# Nanobody variants against the MPN domain of Vibrio atlanticus UPF0758 protein VS_0182

Target sequence: ALTSPSHTKLYLSSILRDRQREAFYILFLDNQNRVIKDEVMFEGTIDAASVYPREVVKRALHHNAAALILAHNHPSGVAEPSQADRRITRRLTDALALVDIRILDHFVVGDGEVISFAERGWI

Starting nanobody, numbered sequentially along its chain: EVQLVESGGGLVQPGRSLTLSCAASGFTFRLYIMGWYRQAPGKQRELVAAISNKYTLYADSVKGRFTISRDNAKNSIYLQMNSLRPEDTALYYCAASSIQYLSKMYWGQGTQVTVSS

Folding the sequences together gives this model.
Amino acid sequence: ALTSPSHTKLYLSSILRDRQREAFYILFLDNQNRVIKDEVMFEGTIDAASVYPREVVKRALHHNAAALILAHNHPSGVAEPSQADRRITRRLTDALALVDIRILDHFVVGDGEVISFAERGWI
Amino acid sequence: EVQLVESGGGLVQPGRSLTLSCAASGFTFRLYIMGWYRQAPGKQRELVAAISNKYTLYADSVKGRFTISRDNAKNSIYLQMNSLRPEDTALYYCAASSIQYLSKMYWGQGTQVTVSS
């Protein structure tokens, strides 16, 4: 579990807030919640057709991750998550759970606001 | 050894201002996210404001009244607290974290702010 989501929000804002296109970003964590690697996984409109659970699973296993934190931005500036965002988060959660990898949170980065799925009770 | 030393607390009347300072050592300051947290008696510690090199974040209760800033040359952060209210009374803590240890926060000893008439 995250000790302070506020610091994670600020880190993710530094990476995602000013991007002109949607990007799907992942923090790969070890058993001690250290960040092993963080990277952009997908670019363009984020939905079921553009986010590939098999690629996330492959990358997570490659890094020997125990947990993930997901993030993406809305270039519009409106951080409120869409139904598509919620559906893809559930799909990834289910896929990663089959290989014993937890999704700790999903952050949506807007202009001046970052929304956490965990704070909303959705994870 | 990570050290965070707060200063600037005190007793003030409602509507007045204070500036808190936190001097940091023992880590590469520019690589850390810094914050101010507060804890009133009988309550849980809560975020007041946090700052990276580029962005800030404020609790709703202090937006428009408090301003966090950082000076990387002095390894310090500051909290300018304006229009103070009795409910701002608390022990104020400086905090630091790096992205590499998301579950680890370093804390100062705190500085007391008391707002009463």

Every structure and change in binding described here is a computed prediction, not a measurement.

## L to Q at position 57, K to V at position 104

Q: In the starting template, CDR2's L57 rests on target S6 and L10, while CDR3's K104 grazes target T3. Does this variant show enhanced predicted affinity?

A: No, greatly diminished. No reliable pose emerges. Polar Q may suit the nonpolar contact poorly, but neither mutation is tested alone.

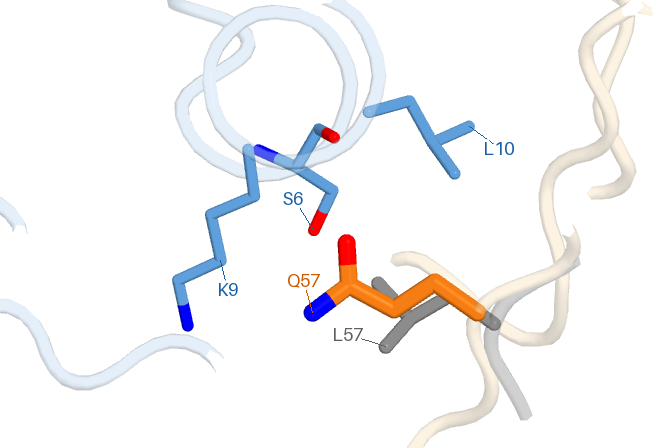
L (gray) to Q (orange) at position 57, with target S6, K9 and L10 (blue). Only one of the repeated predictions is pictured each time, with dashes for its possible hydrogen bonds; some don't hold up in repeat predictions, and the text doesn't count them.

## I to R at position 33, A to V at position 96

Q: CDR1's I33 lies against target H7 and Y11, and CDR3's A96 brushes that H7. Classify predicted binding as increased, decreased or unchanged.

A: Sharply decreased. The model cannot place the variant confidently. Added bulk or charge may crowd target H7.

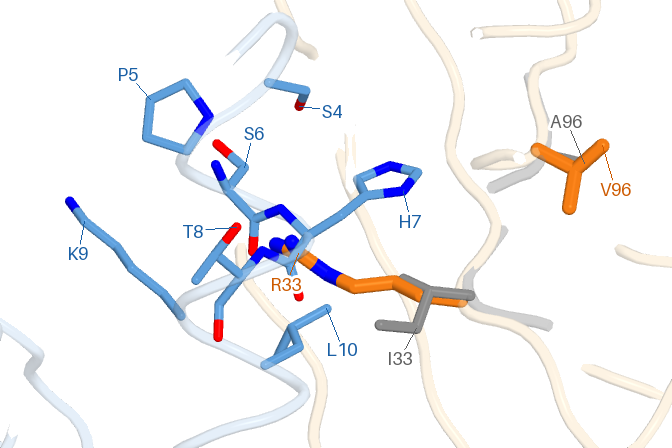
I to R at position 33 and A to V at position 96, overlaid on the template's pose beside target residues 4–10.

## A to H at position 96

Q: Binder A96 only skims target H7. Does this mutation make a better predicted binder?

A: No, a worse one. Its pose is uncertain, and there may be too little room for a ring here.

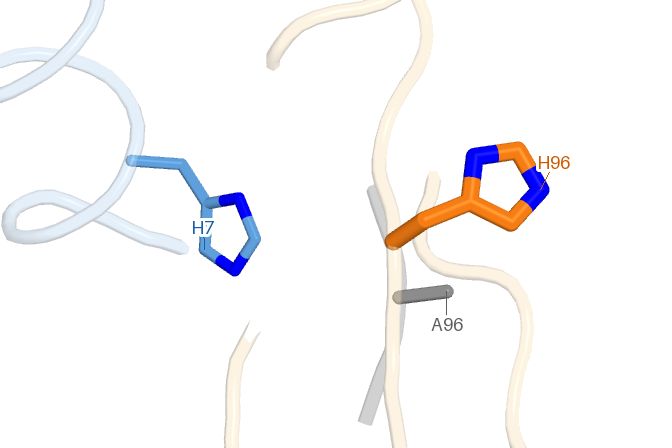
A to H at position 96, with target H7.

## I to P at position 51, S to G at position 97

Q: CDR2's I51 grazes target L10, while CDR3's S97 presses against target H7 and hydrogen-bonds to it. True or false: these mutations change predicted binding very little.

A: False; it deteriorates greatly. No dependable pose results. Proline could distort CDR2, and glycine lacks the hydrogen-bonding hydroxyl, so either may contribute.

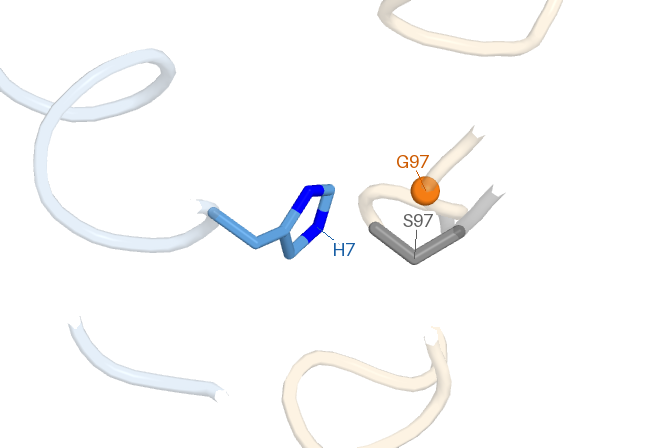
S to G at position 97, with target H7.

## A to Y at position 50, M to Q at position 105

Q: CDR2's A50 lightly touches target H7 and L10, and CDR3's M105 covers target T3, S4 and H7. Tag the prediction: better, worse or tie.

A: Worse, by far. The variant has no convincing pose. Tyrosine may overfill its space, or glutamine may pack less well than methionine.

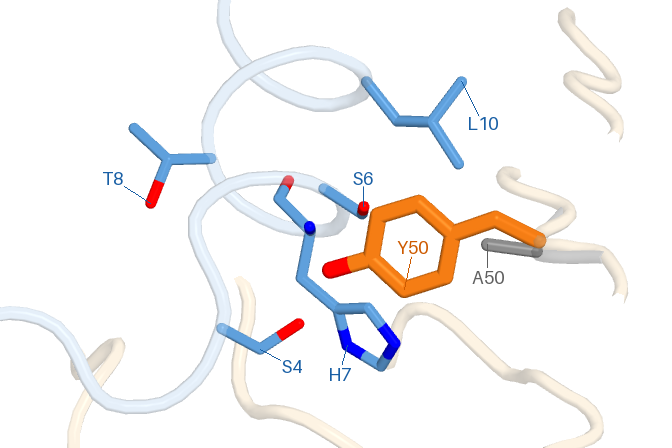
A to Y at position 50, overlaid on the template's pose near target S6, H7 and L10.

## Q to L at position 100

Q: CDR3's Q100 forms a backbone-to-backbone hydrogen bond with target V35. Does this variant show enhanced predicted affinity over the template?

A: No, diminished. Its placement is uncertain. Leucine could make the same backbone bond, so the contacts do not explain the loss.

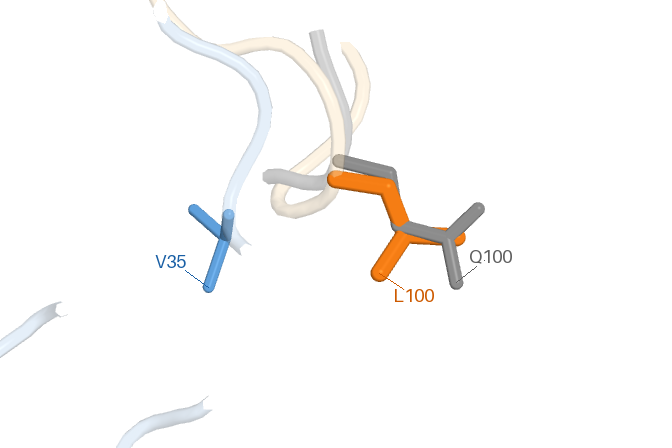
Q to L at position 100, with target V35.

## S to F at position 52

Q: CDR2's S52 just reaches target L10. Classify predicted binding as increased, decreased or unchanged.

A: Increased, and this variant becomes the template. Binder F52 lies across target L10, Y11 and S14. Its ring probably buries a largely nonpolar helical patch that small, polar serine leaves uncovered.

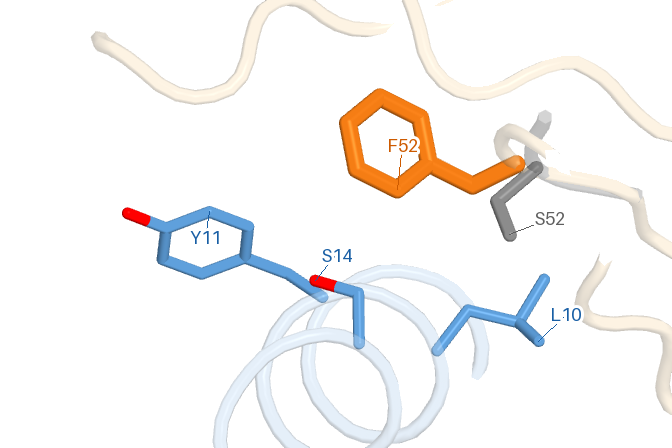
S to F at position 52, with target L10, Y11 and S14.

## A to T at position 96, Y to V at position 101

Q: Binder A96 grazes target H7. CDR3's Y101 now hydrogen-bonds to target Q32's backbone and leans on target N33 and R34. Do these mutations make a better predicted binder?

A: No, a worse one. Binder T96 still only grazes target H7, which binder L102 now contacts, and binder V101 retains just target R34. Losing tyrosine's reach along the loop may be the cost, though threonine could contribute.

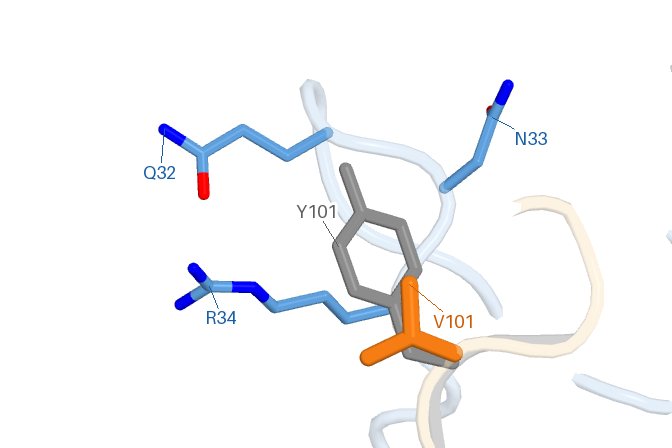
Y to V at position 101, with target Q32, N33 and R34.

## I to L at position 33, Y to L at position 55

Q: Binder I33 now meets target H7 and L10. CDR2's Y55 lies along target S13, S14 and R17 and hydrogen-bonds to target D18. True or false: predicted binding changes very little.

A: False; it deteriorates. Binder L33 adds target Y11, but binder L55 loses target R17 and D18. Those losses plausibly dominate, although the mutations are not separated.

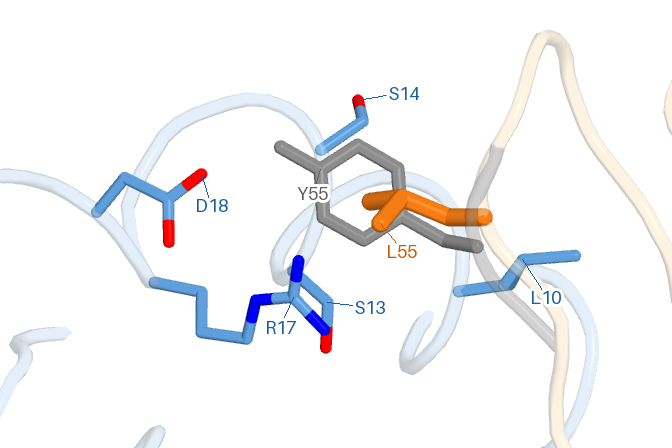
Y to L at position 55, with target S13, S14, R17 and D18.

## I to P at position 99

Q: CDR3's I99 sits against target Y11. Tag the prediction: better, worse or tie.

A: Better, so the template takes P99. It still meets target Y11, and contacts alone do not explain the gain. Proline may stiffen CDR3 in a suitable shape.

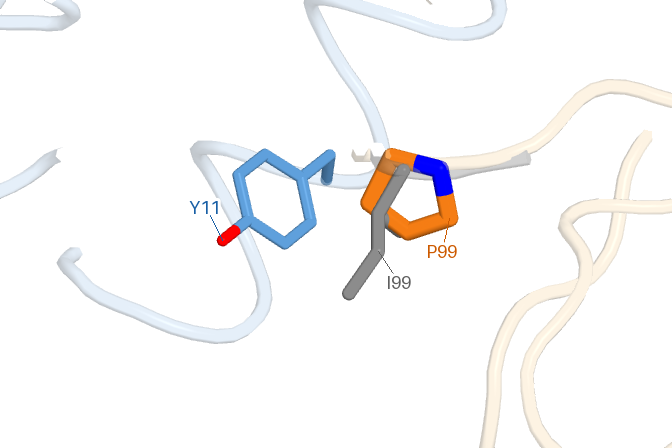
I to P at position 99, with target Y11.

## N to R at position 53, M to H at position 105

Q: CDR2's N53 makes no lasting target contact, while binder M105 now touches target S4 and H7. Does this variant show enhanced predicted affinity?

A: Yes, enhanced, and both mutations enter the template. Binder R53 also lacks a steady partner. Binder H105 keeps only target H7, against which framework Y37 and binder S97 gain packing. A snugger fit there may help, but neither mutation can be credited alone.

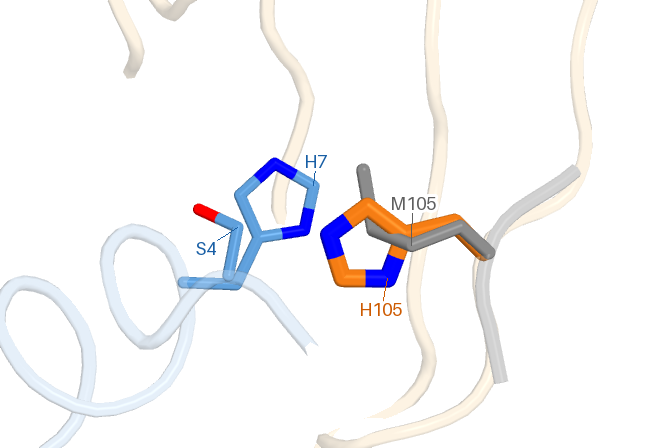
M to H at position 105, with target S4 and H7.

## G to R at position 35, A to Y at position 96

Q: CDR1's G35 and CDR3's A96 both skim target H7. Classify predicted binding as increased, decreased or unchanged.

A: Greatly decreased. No trustworthy pose is found. The large side chains probably take up room that target H7 needs.

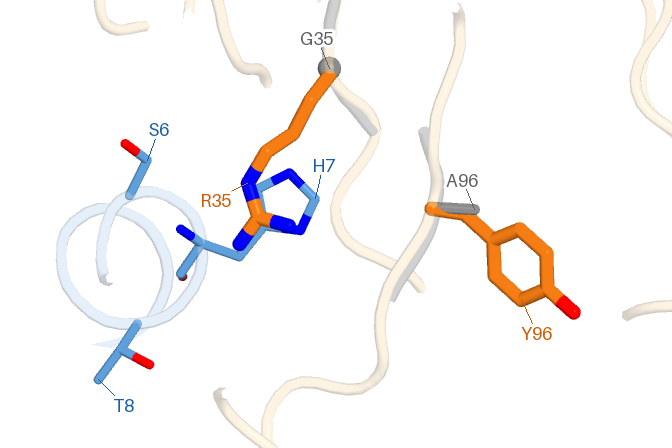
G to R at position 35 and A to Y at position 96, overlaid on the template's pose near target S6, H7 and T8.

## F to L at position 52, H to M at position 105

Q: Binder F52 covers target L10, Y11 and S14, and binder H105 meets target H7. Do these mutations make a better predicted binder?

A: No, a worse one. Binder L52 loses target S14, while binder M105 regains target S4. Against target H7, binder L102 gains packing and binder S97 loses it. Either ring's removal could loosen the fit.

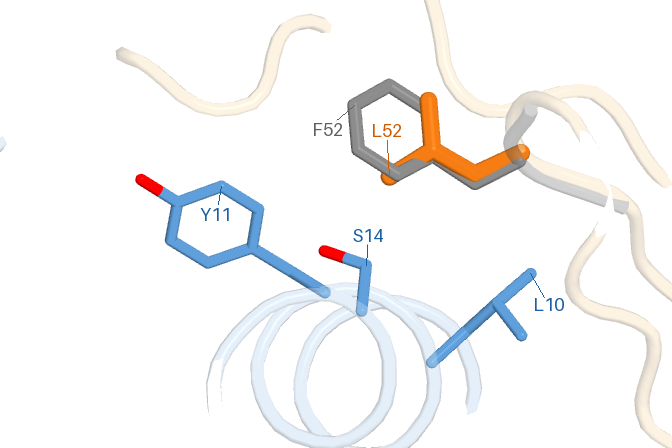
F to L at position 52, with target L10, Y11 and S14.

## I to Y at position 33

Q: In this template, binder I33 rests on target H7. True or false: the mutation changes predicted binding very little.

A: False; it deteriorates severely. The pose is unresolved. Tyrosine, like arginine earlier, may be too large here.

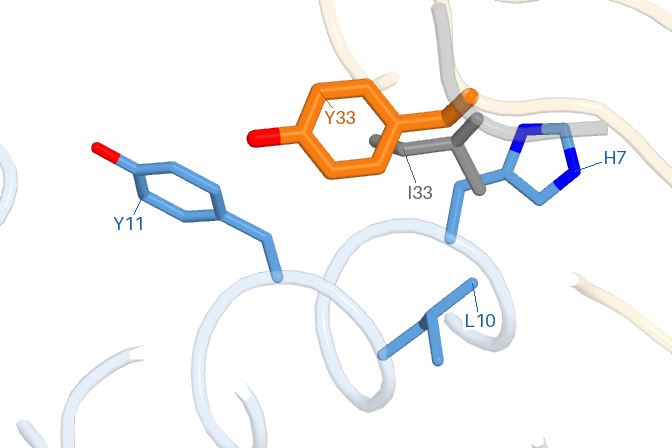
I to Y at position 33, with target H7, L10 and Y11.

## Y to G at position 55

Q: Binder Y55 spans target S13, S14 and R17 and hydrogen-bonds to target D18. Tag the prediction: better, worse or tie.

A: Much worse. No reliable pose remains. Glycine removes both ring and hydroxyl, suggesting that tyrosine anchors this end of the interface.

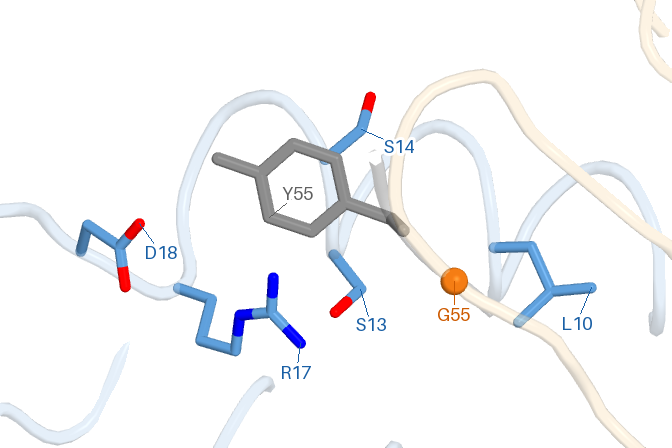
Y to G at position 55, with target S13, S14, R17 and D18.

## S to G at position 97

Q: Binder S97 nestles against target H7 and hydrogen-bonds to it. Does this variant show enhanced predicted affinity?

A: No, greatly diminished. Binder G97 hardly reaches target H7, and binder Y37 leaves that histidine to hydrogen-bond with target S6. Binder L102 gains contact with target H7, apparently without compensating. Serine's hydroxyl likely helps organize this site.

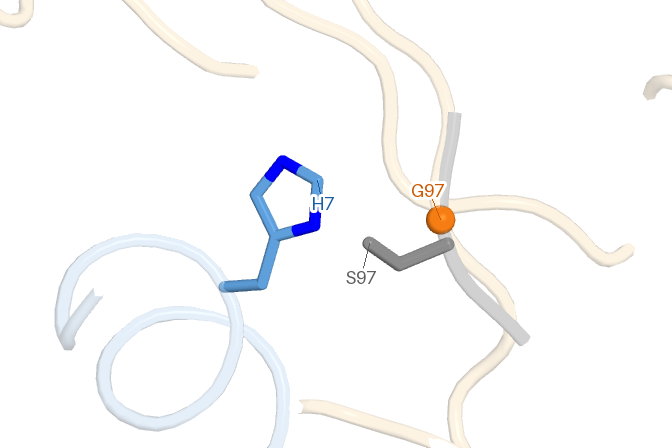
S to G at position 97, with target H7.

## What the predictions favor

The best design, predicted to bind far better than the start, carries S to F at position 52, N to R at position 53, I to P at position 99 and M to H at position 105.

Final sequence: EVQLVESGGGLVQPGRSLTLSCAASGFTFRLYIMGWYRQAPGKQRELVAAIFRKYTLYADSVKGRFTISRDNAKNSIYLQMNSLRPEDTALYYCAASSPQYLSKHYWGQGTQVTVSS

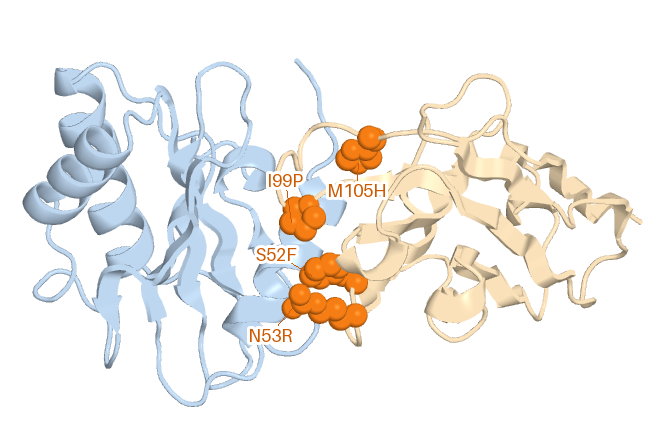
The final complex, with the target pale blue, the binder pale orange and mutated side chains as orange spheres.

The predictions favor a close fit around target H7, supplied by binder I33, Y37, S97 and H105, with a small hydrogen-bonding side chain at 97. Farther along the target helix, they favor aromatic binder residues F52 and Y55, plus proline at 99. Binder K54 forms a salt bridge with target D18, binder L47 and L57 cover target S6, and binder Q100 and Y101 hold the target loop at 32–35.

They disfavor large side chains at binder positions 33 and 96, leucine at 100, and stripping the side chain from 55 or 97. Bulk at 35 or 50 and a shorter side chain at 101 also look risky, though that evidence comes only from paired mutations.